Antibody Fv variants against a carrier domain-containing protein

The target is a carrier domain-containing protein, or possibly one domain of it. The site spans short helical stretches and neighbouring loops, where acidic side chains lie among hydrophobic ones.

Target sequence: MDIKTIETKVADMIEGIILTKVDPDTLLIDSGLVDSLAAVDLALAVEREFGCKIPPTEIDVHLESVHTLAAFIAENGRA

Starting Fv: VH: QVQLVQSGAEVKKPGASVKVSCKAFGYNFTKGTLHWVRQAPGQGLEWVGWIRRGSGDTNYAQKFQGRVTMTRDTSISTAYMELSRLRSDDTAVYYCARRLFDDRARVIWGQGTMVTVSS VL: DIQMTQSPSSVSASVGDRVTIACRASESIGKLLNWYQQRPGKAPQLLIYAASNLGSGVPSRFSGSGSGTDFTLTINSLQPEDFATYYCQQTYKRPYTFGGGTKLEIK

Computed backbone of the complex, before any changes:
């Protein structure tokens, strides 16, 4: 699965949780869009959709942007 | 208290390098992205780049690509920004900054490190 | 790169005045805009995040509004501690650019 397809799926997932569209380079944490509840919901959605678990201690590392999350998924996902 | 403490002021000659440190207190250092921002005297703020302190991954503004290196030592909760081939227009205060993951209403800034480049 | 244009570059005002500062993005950034306050010799401090949300400990006389390309910071009833420089920053995509700043001076 190519990175652009993963980015599209991740962006849709994020829109469903925070109810706003973002760019792949949007700072999700630093903008204040993703709080701890949204981060947990997103991490669970990633595990369900892509079969990869975001380590709880690294949630903020991988949720920095759509791009960073998609890169993590491309490296660690099964789908 | 959550705090970022930076290394002291530096005076450098053109062509040299400088390495600024940013030490974290009161929170898990491996969480989140640390940004570096600079400000020339009397000028505005300029984004330099970020480092993900857990993984070590970096991203730099194109203007600094090839001259800046951001690193970290997780054992002492410290991030570093090294800028090489210094020019007089690199004279600025350099800040590290991050948003707290568990308090999105706060961004924590270091106190700044003045880097002066003069012949 | 997304260019952030602040206006005015400086403003003189009196304690008790209402001041509005504008920030314009060169392309749509949604609501992904922070405002910072910087006092002389100090690091910037978060004032507003995501266009309209107050930072921690920020008095309610500060407010932010806007979306897309046009944003405003409003300060109602200026206090002596509000005389500072104000910066907007977009967090939509890298590089995460700042506006040029607006210096608010006492009249």
């Amino acid at each position: 699965m190519d990175i652009k397809t993963i980015e599209t799926k991740v962006a849709d997932m994020i829109e469903g949780i925070i109810l706003t569209k973002v760019d792949p380079d949007t700072l999700l944490i630093d903008s204040g869009l993703v709080d701890s509840l949204a981060a947990v919901d997103l991490a669970l959605a990633v595990e369900r959709e892509f079969g990869c678990k975001i380590p709880p201690t690294e949630i903020d590392v991988h949720l920095e942007s759509v791009h960073t999350l998609a890169a993590f998924i491309a490296e660690n996902g099964r789908a | 208290q959550v705090q970022l403490v930076q290394s002291g002021a530096e005076v450098k000659k053109p062509g040299a390098s400088v390495k600024v440190s940013c030490k974290a207190f009161g929170y898990n250092f491996t969480k989140g992205t640390l940004h570096w921002v600079r400000q020339a005297p009397g000028q505005g703020l300029e984004w330099v780049g970020w480092i993900r302190r857990g993984s070590g991954d970096t991203n730099y503004a194109q203007k600094f690509q090839g001259r800046v290196t951001m690193t970290r030592d997780t054992s002492i909760s410290t991030a570093y920004m090294e800028l090489s081939r210094l020019r007089s227009d690199d004279t600025a205060v350099y800040y590290c900054a991050r948003r707290l993951f568990d308090d999105r209403a706060r961004v924590i800034w270091g106190q700044g490190t003045m880097v002066t480049v003069s012949s | 790169d997304i260019q952030m244009t602040q206006s005015p570059s400086s403003v003189s005002a009196s304690v008790g005045d209402r001041v509005t500062i504008a920030c314009r993005a060169s392309e749509s950034i949604g609501k992904l805009l922070n405002w910072y306050q910087q006092r002389p010799g100090k690091a910037p401090q978060l004032l507003i995040y995501a266009a309209s949300n107050l930072g921690s400990g920020v008095p309610s006389r500060f407010s932010g509004s806007g979306s897309g390309t046009d944003f405003t910071l409003t300060i109602n009833s200026l206090q002596p501690e509000d005389f500072a420089t104000y910066y907007c920053q977009q967090t939509y995509k890298r590089p995460y650019t700042f506006g040029g700043g607006t210096k608010l001076e006492i009249k």

HC and LC mark the binder's heavy and light chains, each numbered sequentially rather than by an antibody scheme. All structures and binding outcomes here come from computation, and none has been measured.

At the start, the light chain's third binding loop, CDR-L3, runs along target Val22 to Leu27, while the heavy chain meets target Asp30 and Asp60. Each variant is made from and compared with the reference, the best design so far.

The first variant combines HC Thr33Tyr, HC Trp50Lys and LC Leu32Met, and computed binding goes down. In the reference, both HC residues only graze target Glu64, while LC Leu32 in CDR-L1 rests against target Thr26 and Leu33. The variant has no reliable pose, and the three changes cannot be judged separately.

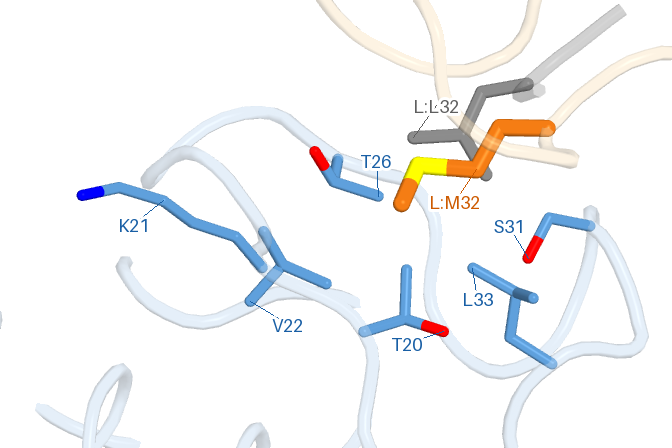
LC Leu32Met near target Thr26 and Leu33, with the old side chain in gray, the new one in orange and target residues in blue. Only one of the repeated predictions is pictured each time, with dashes for its possible hydrogen bonds; the text follows the consensus of the predictions, so the two can differ.

HC Arg52Phe, in CDR-H2, has a negative predicted effect. The arginine makes only marginal contact with target Val61 and Thr68, and the variant's placement is uncertain, so contacts explain little. Losing a positive charge near an acidic surface may contribute.

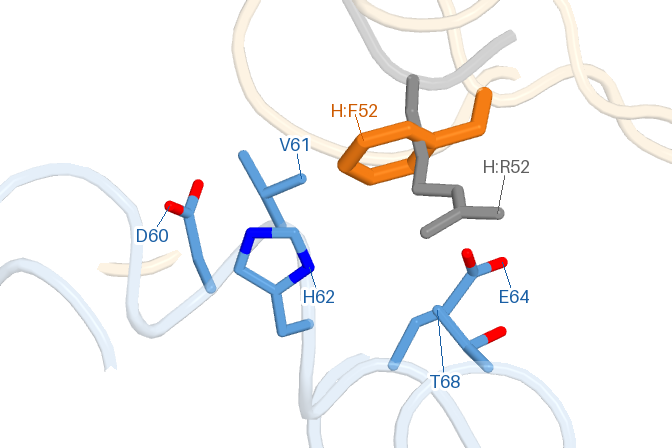
HC Arg52Phe with target Asp60, Val61, Glu64 and Thr68.

With LC Tyr92Glu, in CDR-L3, computed binding goes down. The tyrosine lies against target Val22 and Asp23, and its backbone hydrogen-bonds with target Thr26. No dependable pose emerges for glutamate, which plausibly suffers from giving up the ring and bringing a negative charge close to target Asp23.

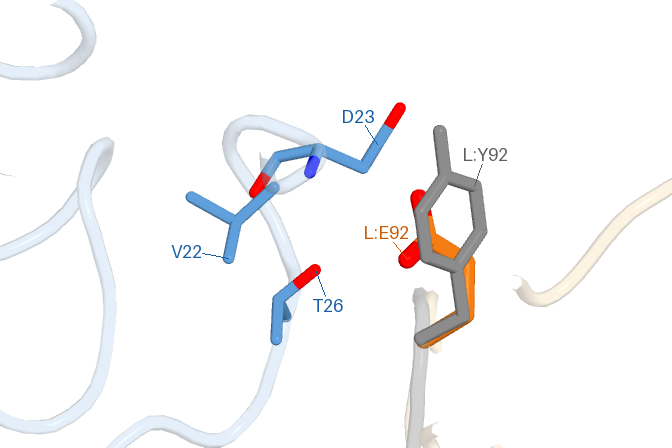
LC Tyr92Glu, laid onto the reference pose, with target Val22, Asp23 and Thr26.

LC Tyr92Lys puts the opposite charge there, and the predicted effect is negative. Lysine could in principle pair with target Asp23, but the complex is too uncertain to show it. Since both charges do worse, loss of the broad aromatic surface is the simpler inference.

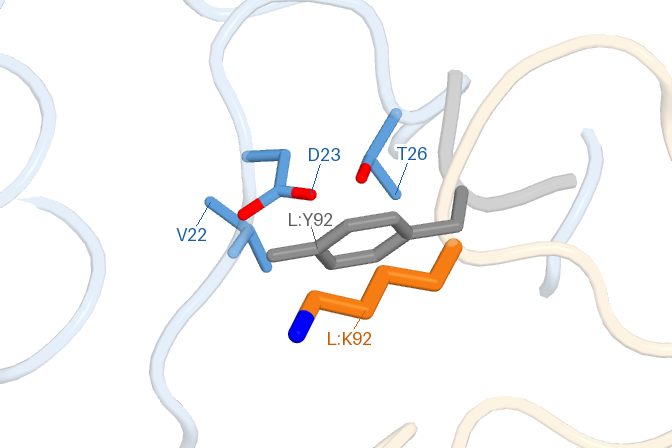
LC Tyr92Lys beside target Val22, Asp23 and Thr26.

For LC Tyr92Pro, computed binding goes down, with no settled pose. Proline removes the aromatic ring, restricts the backbone and lacks an amide hydrogen, so it may also disturb the backbone pairing with target Thr26.

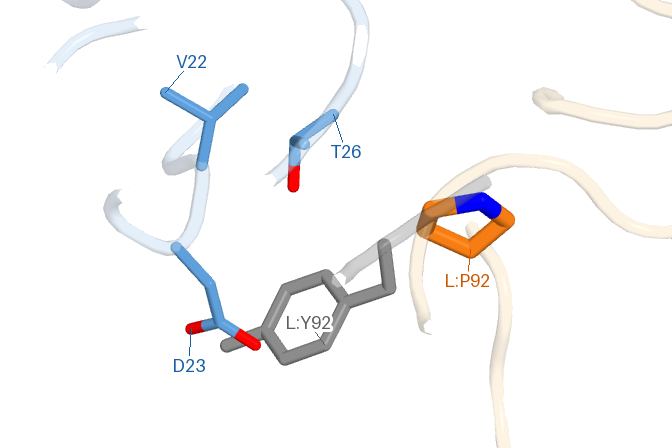
LC Tyr92Pro with target Val22, Asp23 and Thr26.

HC Thr33Ser, HC His35Tyr and LC Tyr92Ser together have a negative predicted effect. The replaced residues respectively brush target Glu64, hydrogen-bond to target Asp30 and cover target Val22 and Asp23. The new contacts cannot be read with confidence. The earlier single changes make LC position 92 a suspect, though this variant does not isolate it.

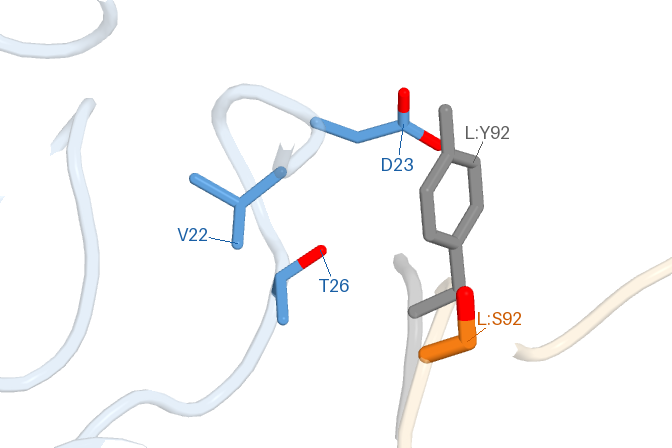
LC Tyr92Ser near target Val22, Asp23 and Thr26.

LC Leu32Tyr sends computed binding down. Leucine sits against target Thr26 and Leu33, and a larger, rigid ring may not fit that space. Crowding is only an inference, as the variant cannot be placed reliably.

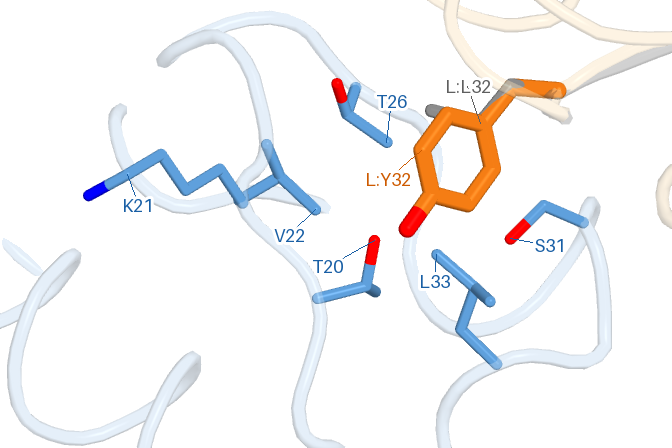
LC Leu32Tyr, laid onto the reference pose, with target Thr26, Ser31 and Leu33.

The predicted effect of LC Thr91Ala, in CDR-L3, is negative. Threonine touches target Ser31 and shares a backbone hydrogen bond with target Leu27. Alanine has the same backbone groups, so the missing side-chain atoms probably matter, although there is no trustworthy pose to check.

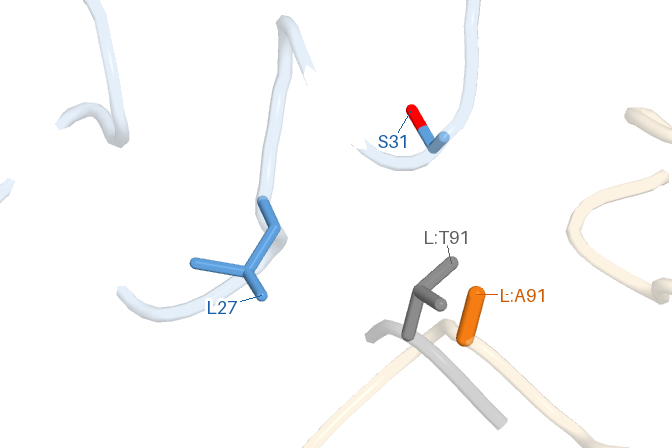
LC Thr91Ala with target Leu27 and Ser31.

With HC Gly32Leu, LC Leu32Lys and LC Tyr96Phe, computed binding goes down, and the pose is unresolved. Each change carries a possible cost. Leucine adds bulk where the glycine backbone bonds to target Asp60, lysine brings charge beside target Leu33, and phenylalanine lacks the hydroxyl that bonds to the backbone of target Asp25.

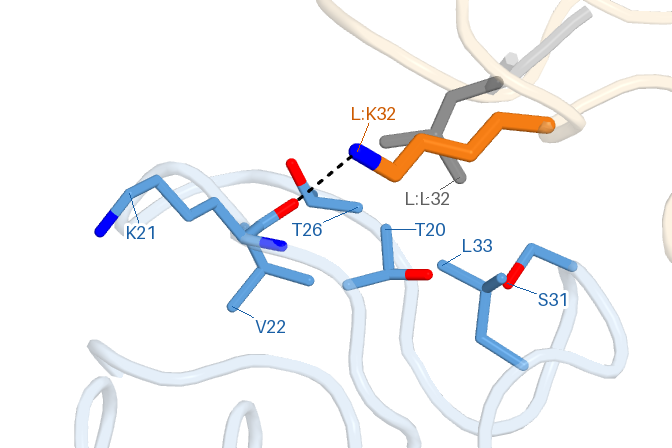
LC Leu32Lys near target Thr26, Ser31 and Leu33.

With LC Gly30Glu, LC Thr91Leu and LC Arg94Lys, computed binding goes up by a large margin. In CDR-L1, glutamate reaches target Thr20 and Lys21, where glycine has no steady contact, and its charge may suit that lysine. LC Leu91 keeps the backbone bond to target Leu27 and the contact with target Ser31, and adds hydrophobic packing against that same Leu27. LC Lys94 still touches target Asp25 but lacks arginine's salt bridge. Elsewhere, HC Arg52 settles against target Glu64, and HC Lys31 leaves target Asp60. The wider light-chain contact is a plausible cause, but no single change can be credited. All three are carried into the new reference.

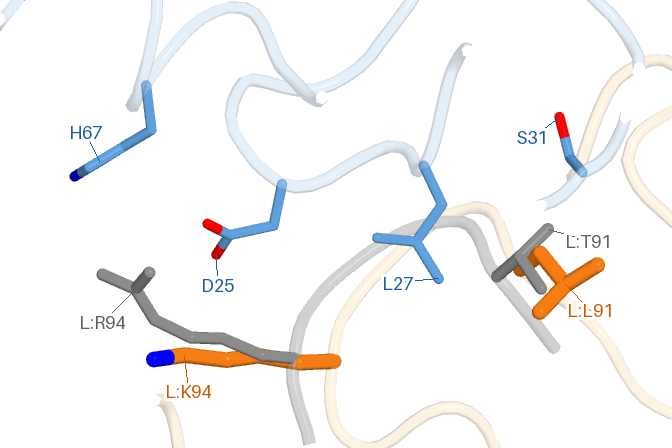
LC Thr91Leu and LC Arg94Lys with target Asp25, Leu27, Ser31 and His67.

HC Arg99His, in CDR-H3, has a positive predicted effect and joins the reference. Like arginine, histidine lies against target Asp30 and hydrogen-bonds to its backbone. Contact with target Ser31 disappears, as does the bond from HC Gly32 to target Asp60, so the contacts do not account for the gain. A shorter, less flexible side chain may hold the same bond at lower cost.

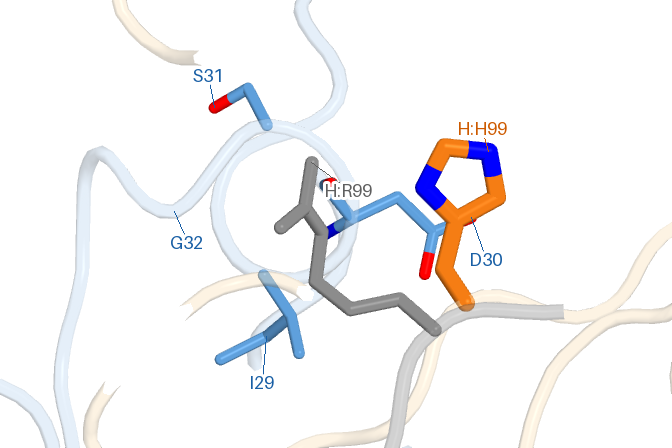
HC Arg99His beside target Ile29, Asp30, Ser31 and Gly32.

When HC Thr33His, HC Arg52Ser and LC Tyr92Val are combined, computed binding goes down sharply. HC His33 makes firmer contact with target Glu64, but HC Ser52 loses the hydrogen bond that arginine makes to target Thr68 in the current reference. LC Val92 keeps the backbone bonds to target Thr26 and contact with target Asp23, while losing tyrosine's packing on target Val22 and its bond to the target Lys21 backbone. LC Glu30 also parts from that lysine. A restored bond from HC Gly32 to target Asp60 and a salt bridge from LC Lys93 to target Asp23 do not compensate. The result agrees with the earlier single changes at HC 52 and LC 92, without showing which matters more.

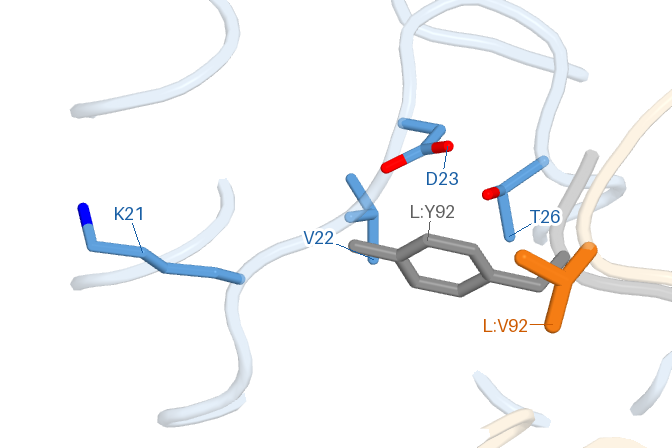
LC Tyr92Val with target Lys21, Val22, Asp23 and Thr26.

LC Lys94Arg restores the starting residue, and computed binding stays about level. Both side chains touch target Asp25, and arginine regains the salt bridge. That bridge apparently adds little, perhaps because pairing charges costs them favorable contact with water. The reference keeps lysine.

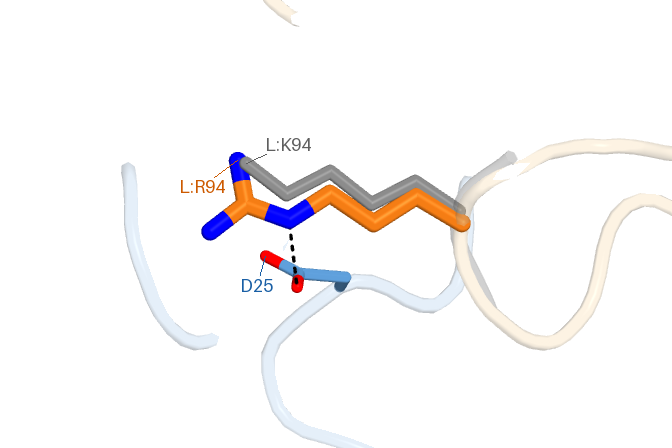
LC Lys94Arg beside target Asp25.

For HC His35Tyr, HC Phe101Asn and LC Lys31Ile together, the predicted effect is roughly neutral. HC Tyr35 in CDR-H1 keeps the hydrogen bond to target Asp30 and adds packing there and on target Leu27. HC Asn101 in CDR-H3 gives up phenylalanine's contacts with target Ile29, Asp35 and Ser36, but stays against target Asp60 and hydrogen-bonds to it. LC Ile31 touches target Leu33, as lysine does. Gains and losses may cancel, and none of the changes is kept.

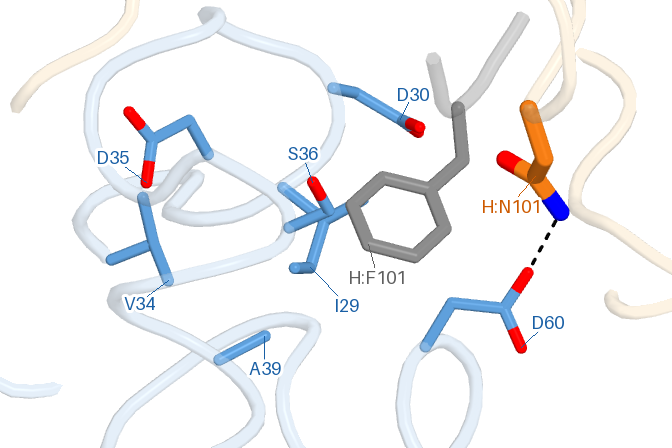
HC Phe101Asn with target Ile29, Asp35, Ser36 and Asp60.

With HC Phe101Pro alone, computed binding goes down. Of the ring's contacts, proline retains only target Asp60. Elsewhere, HC Arg104 gains contact with target Gly32 and LC Lys93 forms a salt bridge with target Asp23, while LC Glu30 loses target Lys21. Unlike asparagine, proline offers no side-chain hydrogen bond in exchange for the lost packing, which may explain the difference, although the asparagine variant carries other changes too.

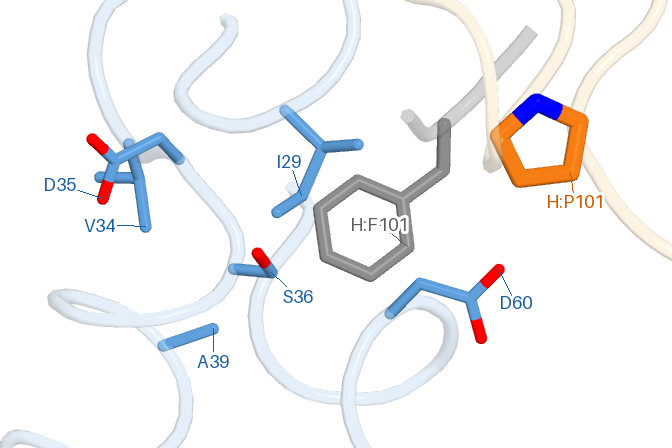
HC Phe101Pro near target Ile29, Asp35, Ser36 and Asp60.

The predicted effect of LC Leu32Val is positive, and this variant becomes the reference. Valine keeps leucine's contacts with target Thr26 and Leu33. Nearby, LC Tyr92 now packs against target Thr26 and loses its bond to the target Lys21 backbone. A compact hydrophobic residue may let the light chain sit closer, which fits the poorer results of the variants carrying tyrosine, methionine or lysine here.

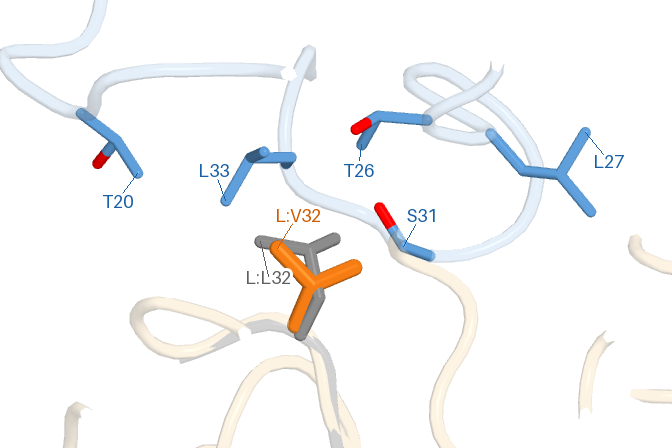
LC Leu32Val with target Thr26, Leu27, Ser31 and Leu33.

HC Thr33Asn, in CDR-H1, leaves computed binding essentially unchanged. Threonine only skims target Asp30 and Glu64, whereas asparagine hydrogen-bonds to that aspartate. The bond may add little because HC His35 and HC His99 already engage the same residue. Threonine stays.

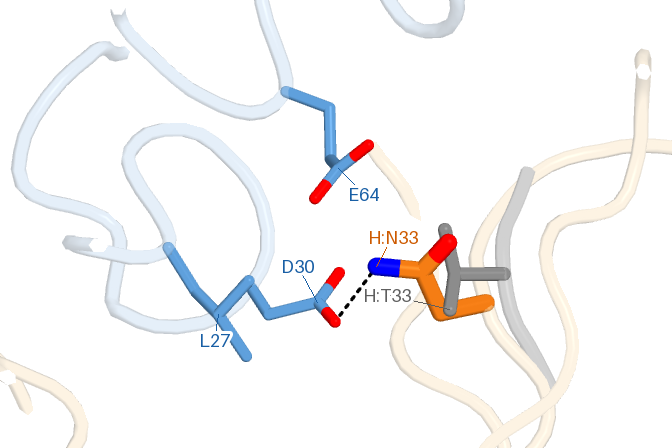
HC Thr33Asn with target Leu27, Asp30 and Glu64.

The best design overall carries HC Arg99His with LC Gly30Glu, Leu32Val, Thr91Leu and Arg94Lys. Its computed binding is far above that of the start, and its interface is predicted with confidence.

Final Fv: VH: QVQLVQSGAEVKKPGASVKVSCKAFGYNFTKGTLHWVRQAPGQGLEWVGWIRRGSGDTNYAQKFQGRVTMTRDTSISTAYMELSRLRSDDTAVYYCARHLFDDRARVIWGQGTMVTVSS VL: DIQMTQSPSSVSASVGDRVTIACRASESIEKVLNWYQQRPGKAPQLLIYAASNLGSGVPSRFSGSGSGTDFTLTINSLQPEDFATYYCQQLYKKPYTFGGGTKLEIK

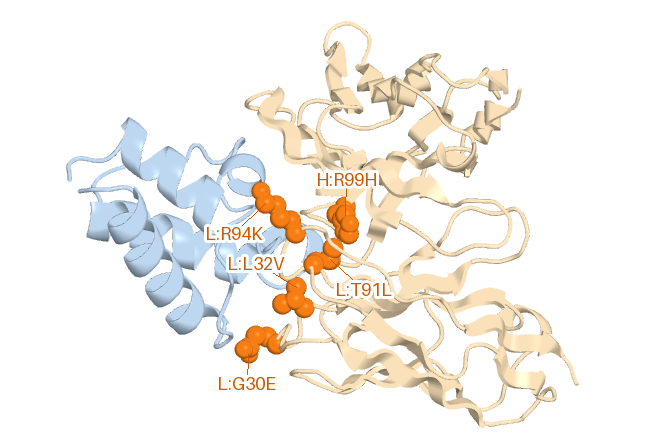
The whole final complex, with the target in pale blue, the binder in pale orange and side chains that differ from the start as orange spheres.

The predictions favor a binder whose CDR-L3 backbone pairs with target Thr26 and Leu27, with close side-chain packing around those bonds. Tyrosine is preferred at LC 92, covering target Val22, Asp23 and Thr26, and a small hydrophobic valine at LC 32, against target Thr26 and Leu33. Leucine at LC 91 and glutamate at LC 30 extend this surface, though they are supported only as part of a combined change. Either lysine or arginine serves at LC 94 opposite target Asp25, whose backbone also bonds to LC Tyr96.

On the heavy chain, the predictions favor hydrogen-bond donors around target Asp30, at HC 35 and HC 99, with histidine ahead of arginine at the latter. They also favor keeping HC Arg52 near target Thr68 and the broad ring of HC Phe101 between target Ile29 and Asp60, although asparagine is tolerated there in one combination.

The changes to avoid, by these predictions, are replacing LC Tyr92, enlarging LC 32, trimming LC 91 to alanine, and placing phenylalanine at HC 52 or proline at HC 101. An extra salt bridge or hydrogen bond does not by itself raise computed binding in these variants, and the fit of each side chain appears to count for more.